Q: The target is a PilZ domain-containing protein from a Planctomycetota bacterium, possibly a single domain of it: MGADKRRYRRLDTDLEARVKSLAEPGSEPMDVRITNLGPEGAFLRAEELLPVQTQIALDFRIDSYPKEINVIAKVLWLKKTENQRGMGCQFVHIPLFEKNIIIDYILRRYAEHQARMGS

The starting binder is an antibody Fv: VH: EVQLQQSGAELVKPGASVKLSCTASGFTLTDGLLHWVKQRPEQGLEWIGRIRPKTGNTKYDPKFQGKATITADTSSNSAYLQLSSLTSEDTAVYYCSRSERQSDREYWGQGTLVTVSA VL: DIQMTQSPSSLSASLGGKVTITCKASQDVGKYVAWYQHKPGKGPRLLIHYSYILLPGIPSRFSGSGSGRDYSFSISNLEPEDIATYYCLQDANGRTFGGGTKLEIK

Modelled complex:
Amino acid sequence: MGADKRRYRRLDTDLEARVKSLAEPGSEPMDVRITNLGPEGAFLRAEELLPVQTQIALDFRIDSYPKEINVIAKVLWLKKTENQRGMGCQFVHIPLFEKNIIIDYILRRYAEHQARMGS
Amino acid sequence: EVQLQQSGAELVKPGASVKLSCTASGFTLTDGLLHWVKQRPEQGLEWIGRIRPKTGNTKYDPKFQGKATITADTSSNSAYLQLSSLTSEDTAVYYCSRSERQSDREYWGQGTLVTVSA
Amino acid sequence: DIQMTQSPSSLSASLGGKVTITCKASQDVGKYVAWYQHKPGKGPRLLIHYSYILLPGIPSRFSGSGSGRDYSFSISNLEPEDIATYYCLQDANGRTFGGGTKLEIK
């Protein structure tokens, strides 16, 4: 694996989220966990996996921001390992305001990590 | 062509039971969810519940627990709604509905009128 | 559990006009709101899901918006075929229809 620029813009997380398939209007939303988050995508830990290329509504909250963040994403790849089941997704429609909220969250978490490591 | 075909109108007496059917044609009733909806003439639409035909898993609106039983038979490509202990409040049109996988479409049956009369 | 309060219960409007129908959820439903059209003698027709996404074949004169607990639905350039009863639906947890809005056109 070459240099992965995502490591500079991605954050390991444990966020509650909901996912609904937009390819199936009668489907129910399902609860998932965001375990990795960036401004362009996320990894979703879930027992039930949606097919690759499925468009999804992804809804979650981050601390300190009072409103739910709503993004449209596409499932790009699946991880089927029993203890690591999940879906890698790319955001395809995210309003700039909500994208900036995610970026600010990531930068704040990096700043908190740096402060902890400084003396 | 994708269709949901429902059984014909029913005239039944109070206290009886009735079983309505919804048969899919043009697709197999395996993936996704099939919903049942009640519509009384003056009361609007009410969701009764749904089934996942692949697993038989069901979910009901609390108002219909004990009143409605939803089942599916994938070999006949059909779903069923059984209504028990019928009263005049059960007089309504009953619809089944379903999304076609990967087409962004939702399909509804034509409705089945149930009339509960002494 | 989740209730949907739809208003108004009836509307009368002119051809070519615009109408707006609202629904308020008893709790946050996270944009999991759909809008249905229902004409007598036919099954309901899904117009919009996830608050604002039109189904294929639905004219752009239909629109929806909202988030949290507050949702709205509009029809512009009203046509005679729009005479119907319209319902909101939450599908965040189970399903709950609003009380409906009967639309008449003068």
């Amino acid at each position: 694996m070459g240099a992965d620029k995502r490591r500079y813009r991605r954050l390991d997380t444990d966020l509650e989220a909901r996912v609904k398939s937009l390819a199936e209007p009668g489907s129910e939303p399902m609860d998932v966990r965001i375990t990795n988050l960036g401004p362009e995508g996320a990894f979703l830990r879930a027992e039930e996996l949606l097919p690759v290329q499925t468009q999804i509504a992804l809804d979650f909250r981050i601390d300190s921001y009072p409103k739910e963040i709503n993004v449209i994403a596409k499932v790009l790849w699946l991880k089927k390992t029993e203890n690591q089941r999940g879906m890698g997704c790319q955001f395809v429609h995210i309003p700039l305001f909500e994208k900036n909220i995610i970026i600010d969250y990531i930068l704040r978490r990096y700043a908190e990590h740096q402060a902890r490591m400084g003396s | 062509e994708v269709q949901l075909q429902q059984s014909g109108a029913e005239l039944v007496k109070p206290g009886a039971s009735v079983k309505l059917s919804c048969t899919a044609s043009g697709f197999t009733l395996t993936d996704g969810l099939l919903h049942w909806v009640k519509q009384r003439p003056e009361q609007g639409l009410e969701w009764i519940g749904r089934i996942r035909p692949k697993t038989g898993n069901t979910k009901y609106d609390p108002k219909f627990q004990g009143k409605a039983t939803i089942t599916a038979d994938t070999s006949s490509n059909s779903a069923y709604l059984q209504l028990s202990s019928l009263t005049s409040e059960d007089t309504a049109v009953y619809y089944c509905s379903r999304s076609e996988r990967q087409s962004d479409r939702e399909y509804w049956g034509q409705g089945t009128l149930v009339t509960v009369s002494a | 559990d989740i209730q949907m309060t739809q208003s108004p219960s009836s509307l009368s409007a002119s051809l070519g006009g615009k109408v707006t129908i609202t629904c308020k959820a008893s709790q946050d439903v996270g944009k999991y709101v759909a809008w249905y059209q229902h004409k007598p003698g036919k099954g309901p027709r899904l117009l919009i899901h996830y608050s604002y996404i039109l189904l294929p074949g639905i004219p752009s004169r239909f629109s929806g918006s909202g988030s949290g607990r507050d949702y709205s639905f509009s029809i512009s350039n009203l046509e005679p075929e729009d005479i119907a009863t319209y319902y909101c639906l939450q599908d965040a947890n189970g399903r709950t229809f609003g009380g409906g809005t009967k639309l008449e056109i003068k």

Where do they meet?

A: Around the target's L22–P29 loop and neighboring strands. Heavy-chain H35 and S99 hydrogen-bond to the backbone of target G26, while heavy-chain R50 and R101 form salt bridges with target E28 and E24, respectively. Light-chain Y32 and Y50 lie against the strands. Numbering runs sequentially along each chain, not by an antibody scheme. None of these binders has been made or tested; structures and binding effects alike are predictions.

Q: Call the best design so far the template. What does light-chain I53→V do?

A: Predicted affinity is essentially unchanged, so the template stays. This CDR-L2 isoleucine rests against target L22, and the shorter valine makes no lasting contact. That small hydrophobic contact seems dispensable.

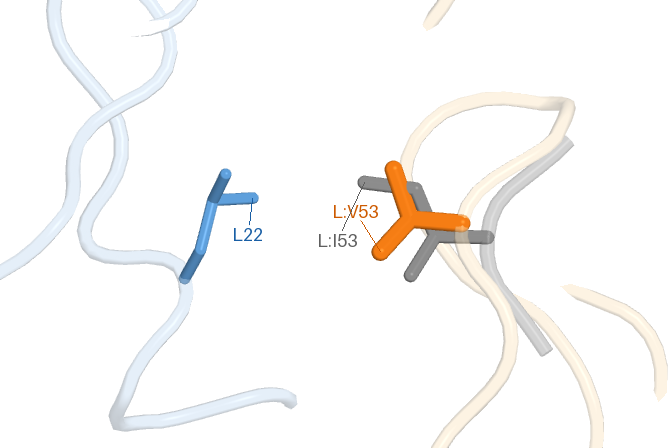
Light-chain I53→V near target L22, with the old side chain gray, the new one orange and target residues blue. These views use one predicted model apiece and draw its polar contacts as dashes; some don't hold up in repeat predictions, and the text doesn't count them.

Q: What about heavy-chain R101→H / light-chain Y32→E?

A: That is a predicted loss, and neither change is kept. Histidine gives up the CDR-H3 salt bridge to target E24. In CDR-L1, tyrosine lies against target R18, K20 and P29 and hydrogen-bonds to D59; glutamate instead pairs with K20 but brings a like charge near D59. The pose shifts, and light-chain H49 leaves target L22 and P25. Lost packing and repulsion are plausible causes, though this mutant cannot separate the two changes.

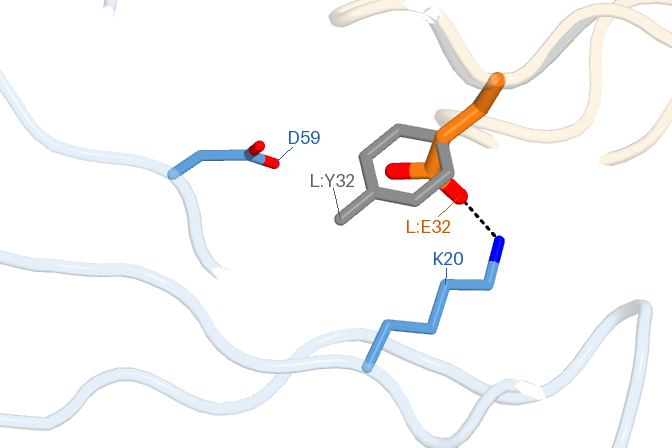
Light-chain Y32→E with target K20 and D59, the old binder superimposed on the new pose.

Q: And heavy-chain R101→K alone?

A: It comes out level in the prediction and is not adopted. Lysine keeps the positive charge but loses the bridge to target E24. That suggests the bridge contributes little, and points toward the tyrosine change as the previous mutant's problem.

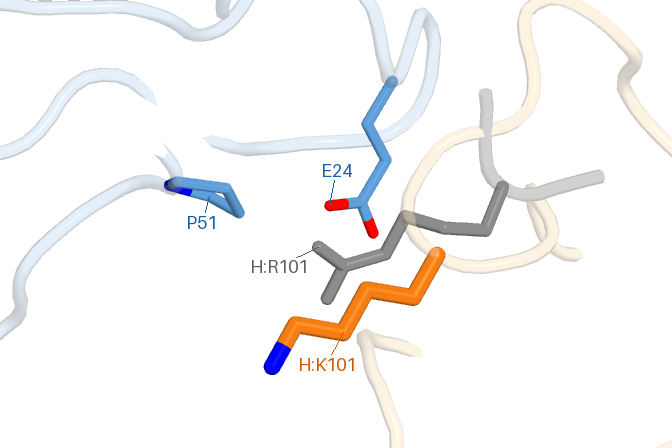
Heavy-chain R101→K with target E24 and P51.

Q: How does light-chain D91→S fare?

A: It is predicted to bind more tightly and becomes the template. The CDR-L3 aspartate only grazes target K20, P25, S27 and P29, and serine grazes just P29. Elsewhere, heavy-chain R52 gains a salt bridge to target E48, and light-chain R95 a hydrogen bond to the target's G26 backbone. Perhaps aspartate pays for sitting at the interface without a well-placed charge partner, a cost serine avoids.

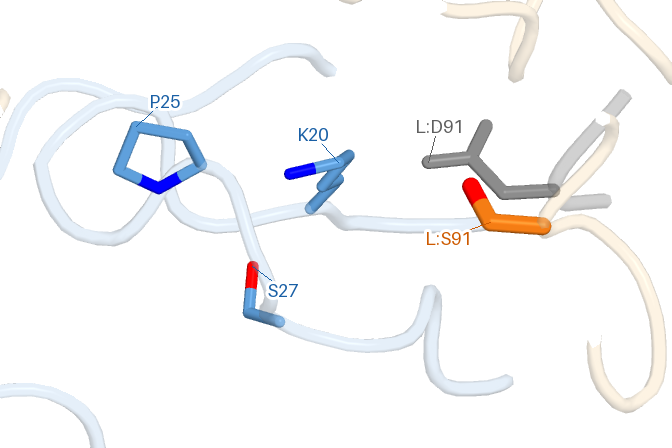
Light-chain D91→S with target K20, P25 and S27.

Q: What happens with light-chain Y32→R / S91→G?

A: Predicted affinity decreases sharply, and the template stands. No reliable binding pose emerges, so there are no new contacts to interpret. Arginine in place of the aromatic ring could repel target R18 and K20, and glycine could loosen CDR-L3, but neither effect is isolated.

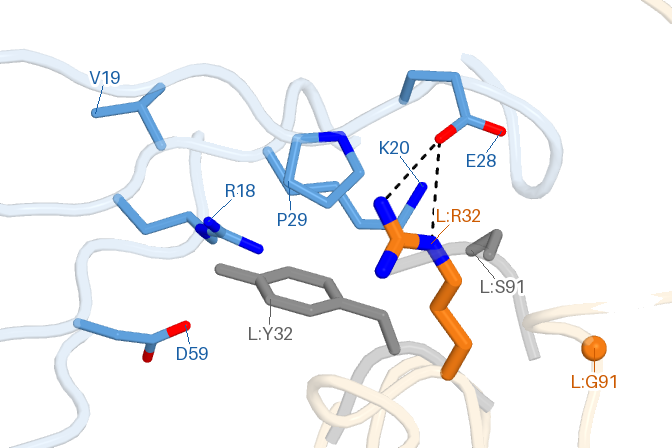
Light-chain Y32→R / S91→G with target R18, K20, P29 and D59.

Q: And light-chain A92→S?

A: The prediction shows no real difference, so alanine stays. It lightly brushes target R18 and P29 from CDR-L3, whereas serine hydrogen-bonds to R18 through both backbone and side chain. Those bonds may do little more than replace bonds to water.

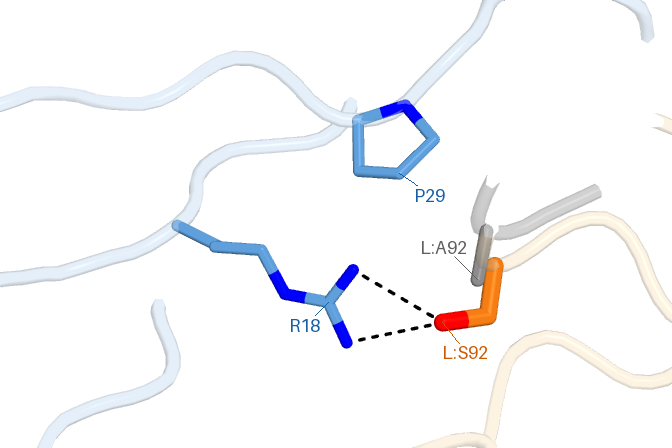
Light-chain A92→S with target R18 and P29.

Q: What does heavy-chain S99→E do?

A: This mutant is predicted to bind more weakly and is set aside. In the template, this CDR-H3 serine contacts target E24 and hydrogen-bonds to the G26 backbone. Glutamate keeps both interactions and adds packing against target P25 and G26. The extra contact may be outweighed by the cost of fitting a larger, negative side chain beside an acidic loop.

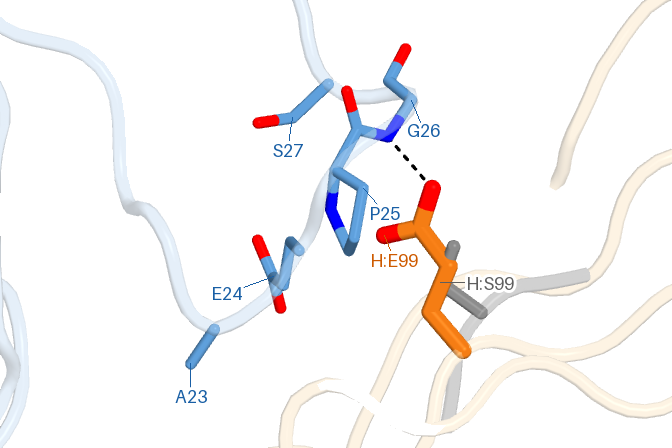
Heavy-chain S99→E with the target loop from A23 to S27.

Q: How about heavy-chain L33→E / light-chain Y32→P?

A: The pair comes out far behind in the prediction and is dropped. The binder cannot be placed with confidence. The CDR-H1 leucine normally sits against target E28, which glutamate might repel, while proline removes the tyrosine's ring and hydroxyl and may distort CDR-L1. Either or both could be responsible.

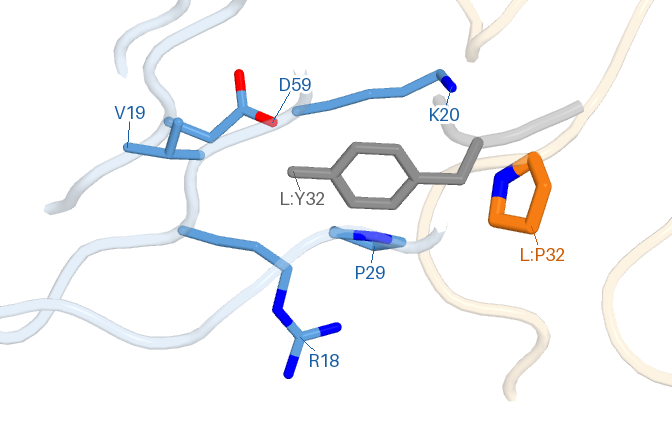
Light-chain Y32→P with target R18, K20, P29 and D59.

Q: And light-chain S91→D / A92→L?

A: Predicted binding is about the same, leaving the template in place. Leucine settles against target R18, but with aspartate back, the links from heavy-chain R52 to target E48 and light-chain R95 to target G26 disappear. Given the earlier comparison of aspartate and serine, leucine's packing may be offsetting the reversion.

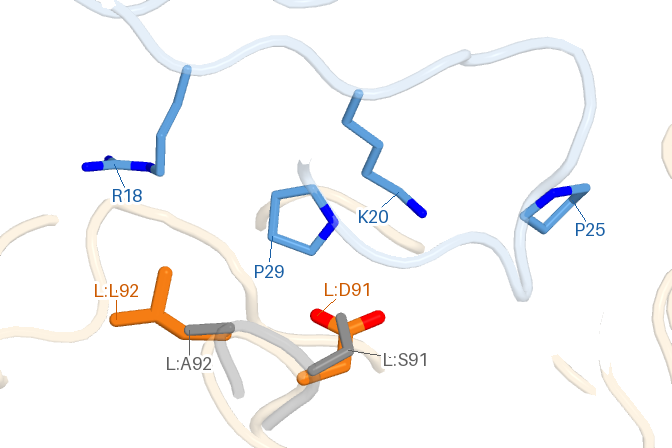
Light-chain S91→D / A92→L with target R18, K20, P25 and P29.

Q: What about light-chain Y32→L by itself?

A: It brings a large predicted loss, so tyrosine stays. There is no trustworthy pose, and this time a single change is responsible. Leucine is hydrophobic, but lacks the flat ring that spans target R18, K20 and P29 and the hydroxyl that reaches D59. Hydrophobicity alone appears insufficient.

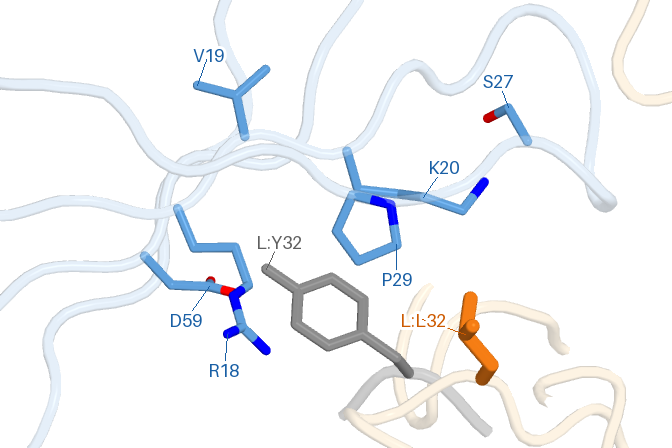
Light-chain Y32→L with target R18, K20, P29 and D59.

Q: How does heavy-chain D104→G compare?

A: Predicted affinity increases, and glycine joins light-chain S91 in the template. The CDR-H3 aspartate merely skims target L22, A23 and P25; glycine skims A23 and P25, and the bridge from heavy-chain R52 to target E48 is lost. These contacts don't explain the gain. Removing an unpaired charge or freeing the backbone might help.

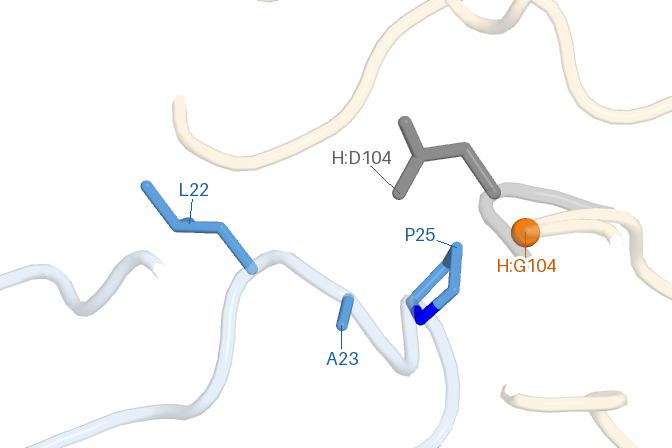
Heavy-chain D104→G with target L22, A23 and P25.

Q: What happens with heavy-chain P53→M / light-chain S91→E?

A: This mutant comes out ahead in the prediction, and both changes enter the template. Where serine only grazes target P29, glutamate lies against target K20 and forms a salt bridge with it. Being one carbon longer than the original aspartate may let it reach that partner. Neither proline nor methionine makes steady target contact from CDR-H2, so glutamate is the likelier contributor, though an indirect effect of methionine remains possible.

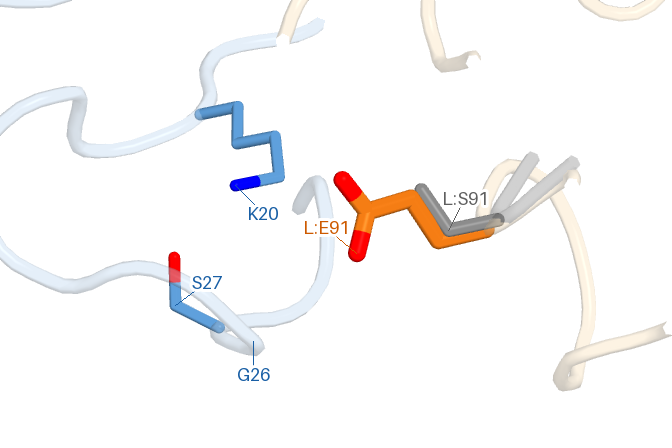
Light-chain S91→E with target K20, G26 and S27.

Q: And light-chain Y32→N?

A: It is predicted to bind far more weakly and is not kept. Asparagine only brushes target R18, K20, P29 and D59, all of which tyrosine engages. Other contacts go too: light-chain Y50 and E91 lose their packing against target D59 and K20, respectively, and heavy-chain H35 loses its bond to target G26. The tyrosine seems to support the wider interface.

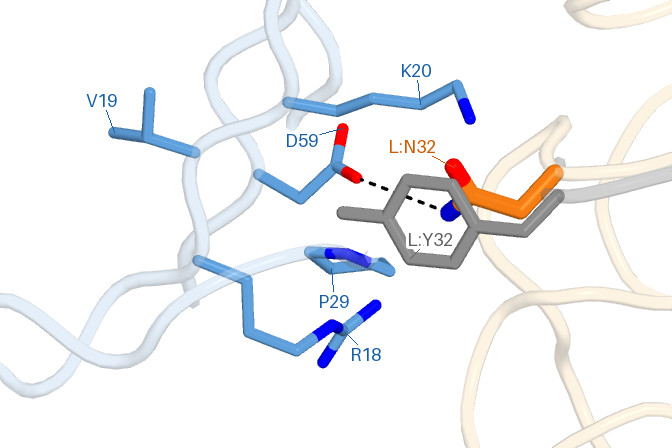
Light-chain Y32→N with target R18, K20, P29 and D59.

Q: What does heavy-chain E106→P do?

A: Predicted affinity decreases, so glutamate remains. It makes only glancing contact with target P25 and G26, and proline makes none that persists. So little lost contact hardly explains the result; proline's rigid backbone may reshape CDR-H3.

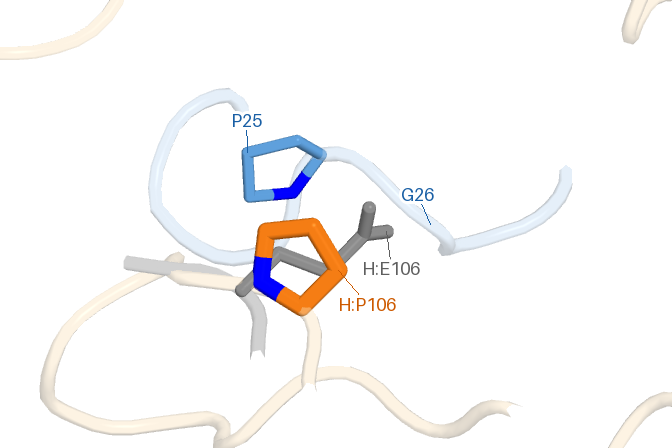
Heavy-chain E106→P with target P25 and G26.

Q: How about heavy-chain H35→Y?

A: It is roughly a tie in the prediction, and the template keeps histidine. Tyrosine trades this CDR-H1 hydrogen bond to the target's G26 backbone for packing against the same residue. Heavy-chain E106 also closes onto target P25, and light-chain R95 onto target G26. The added packing may compensate for the missing bond.

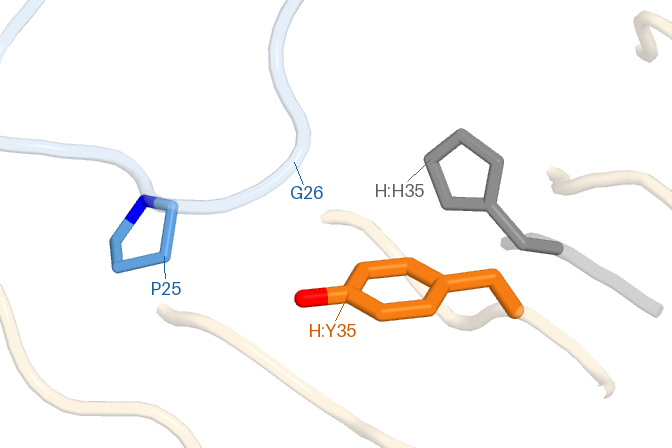
Heavy-chain H35→Y with target P25 and G26.

Q: Which design is best overall?

A: The one carrying heavy-chain P53→M / D104→G and light-chain D91→E relative to the start. It is predicted to bind far more tightly than the starting Fv, with a confidently modelled interface. Its sequence is: VH: EVQLQQSGAELVKPGASVKLSCTASGFTLTDGLLHWVKQRPEQGLEWIGRIRMKTGNTKYDPKFQGKATITADTSSNSAYLQLSSLTSEDTAVYYCSRSERQSGREYWGQGTLVTVSA VL: DIQMTQSPSSLSASLGGKVTITCKASQDVGKYVAWYQHKPGKGPRLLIHYSYILLPGIPSRFSGSGSGRDYSFSISNLEPEDIATYYCLQEANGRTFGGGTKLEIK

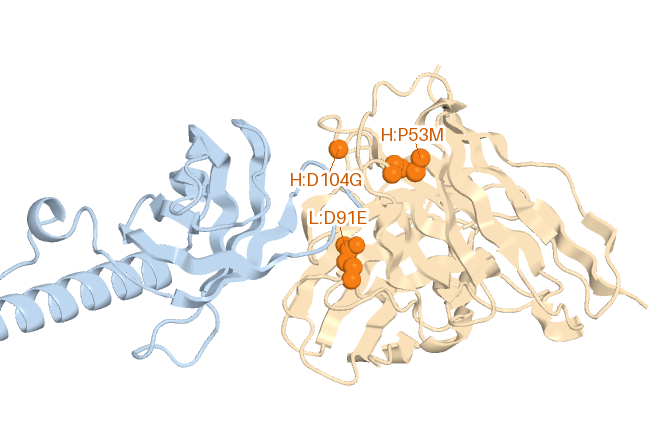
The whole final complex, with the target pale blue, the binder pale orange and side chains that differ from the start as orange spheres.

Q: What does this target want from a binder?

A: Above all, the predictions favor tyrosine at light-chain 32, with its ring across target R18, K20 and P29 and its hydroxyl at D59. Light-chain Y50 also bonds to target D59 and covers L22, A57 and I72, and heavy-chain R50 pairs with target E28, though neither position is varied here.

At light-chain 91, they favor serine over aspartate, and a glutamate that reaches target K20 over serine, at least alongside heavy-chain M53. Along the target loop, they favor small, neutral residues: serine over glutamate at heavy-chain 99, and glycine over aspartate at heavy-chain 104, whose backbone bonds to that of target A23 in the final model. Heavy-chain 35 and 101 and light-chain 53 and 92 allow some variation.

The predictions argue against replacing light-chain Y32, putting proline at heavy-chain 106, or adding acidic side chains that lack a positive partner near the target loop.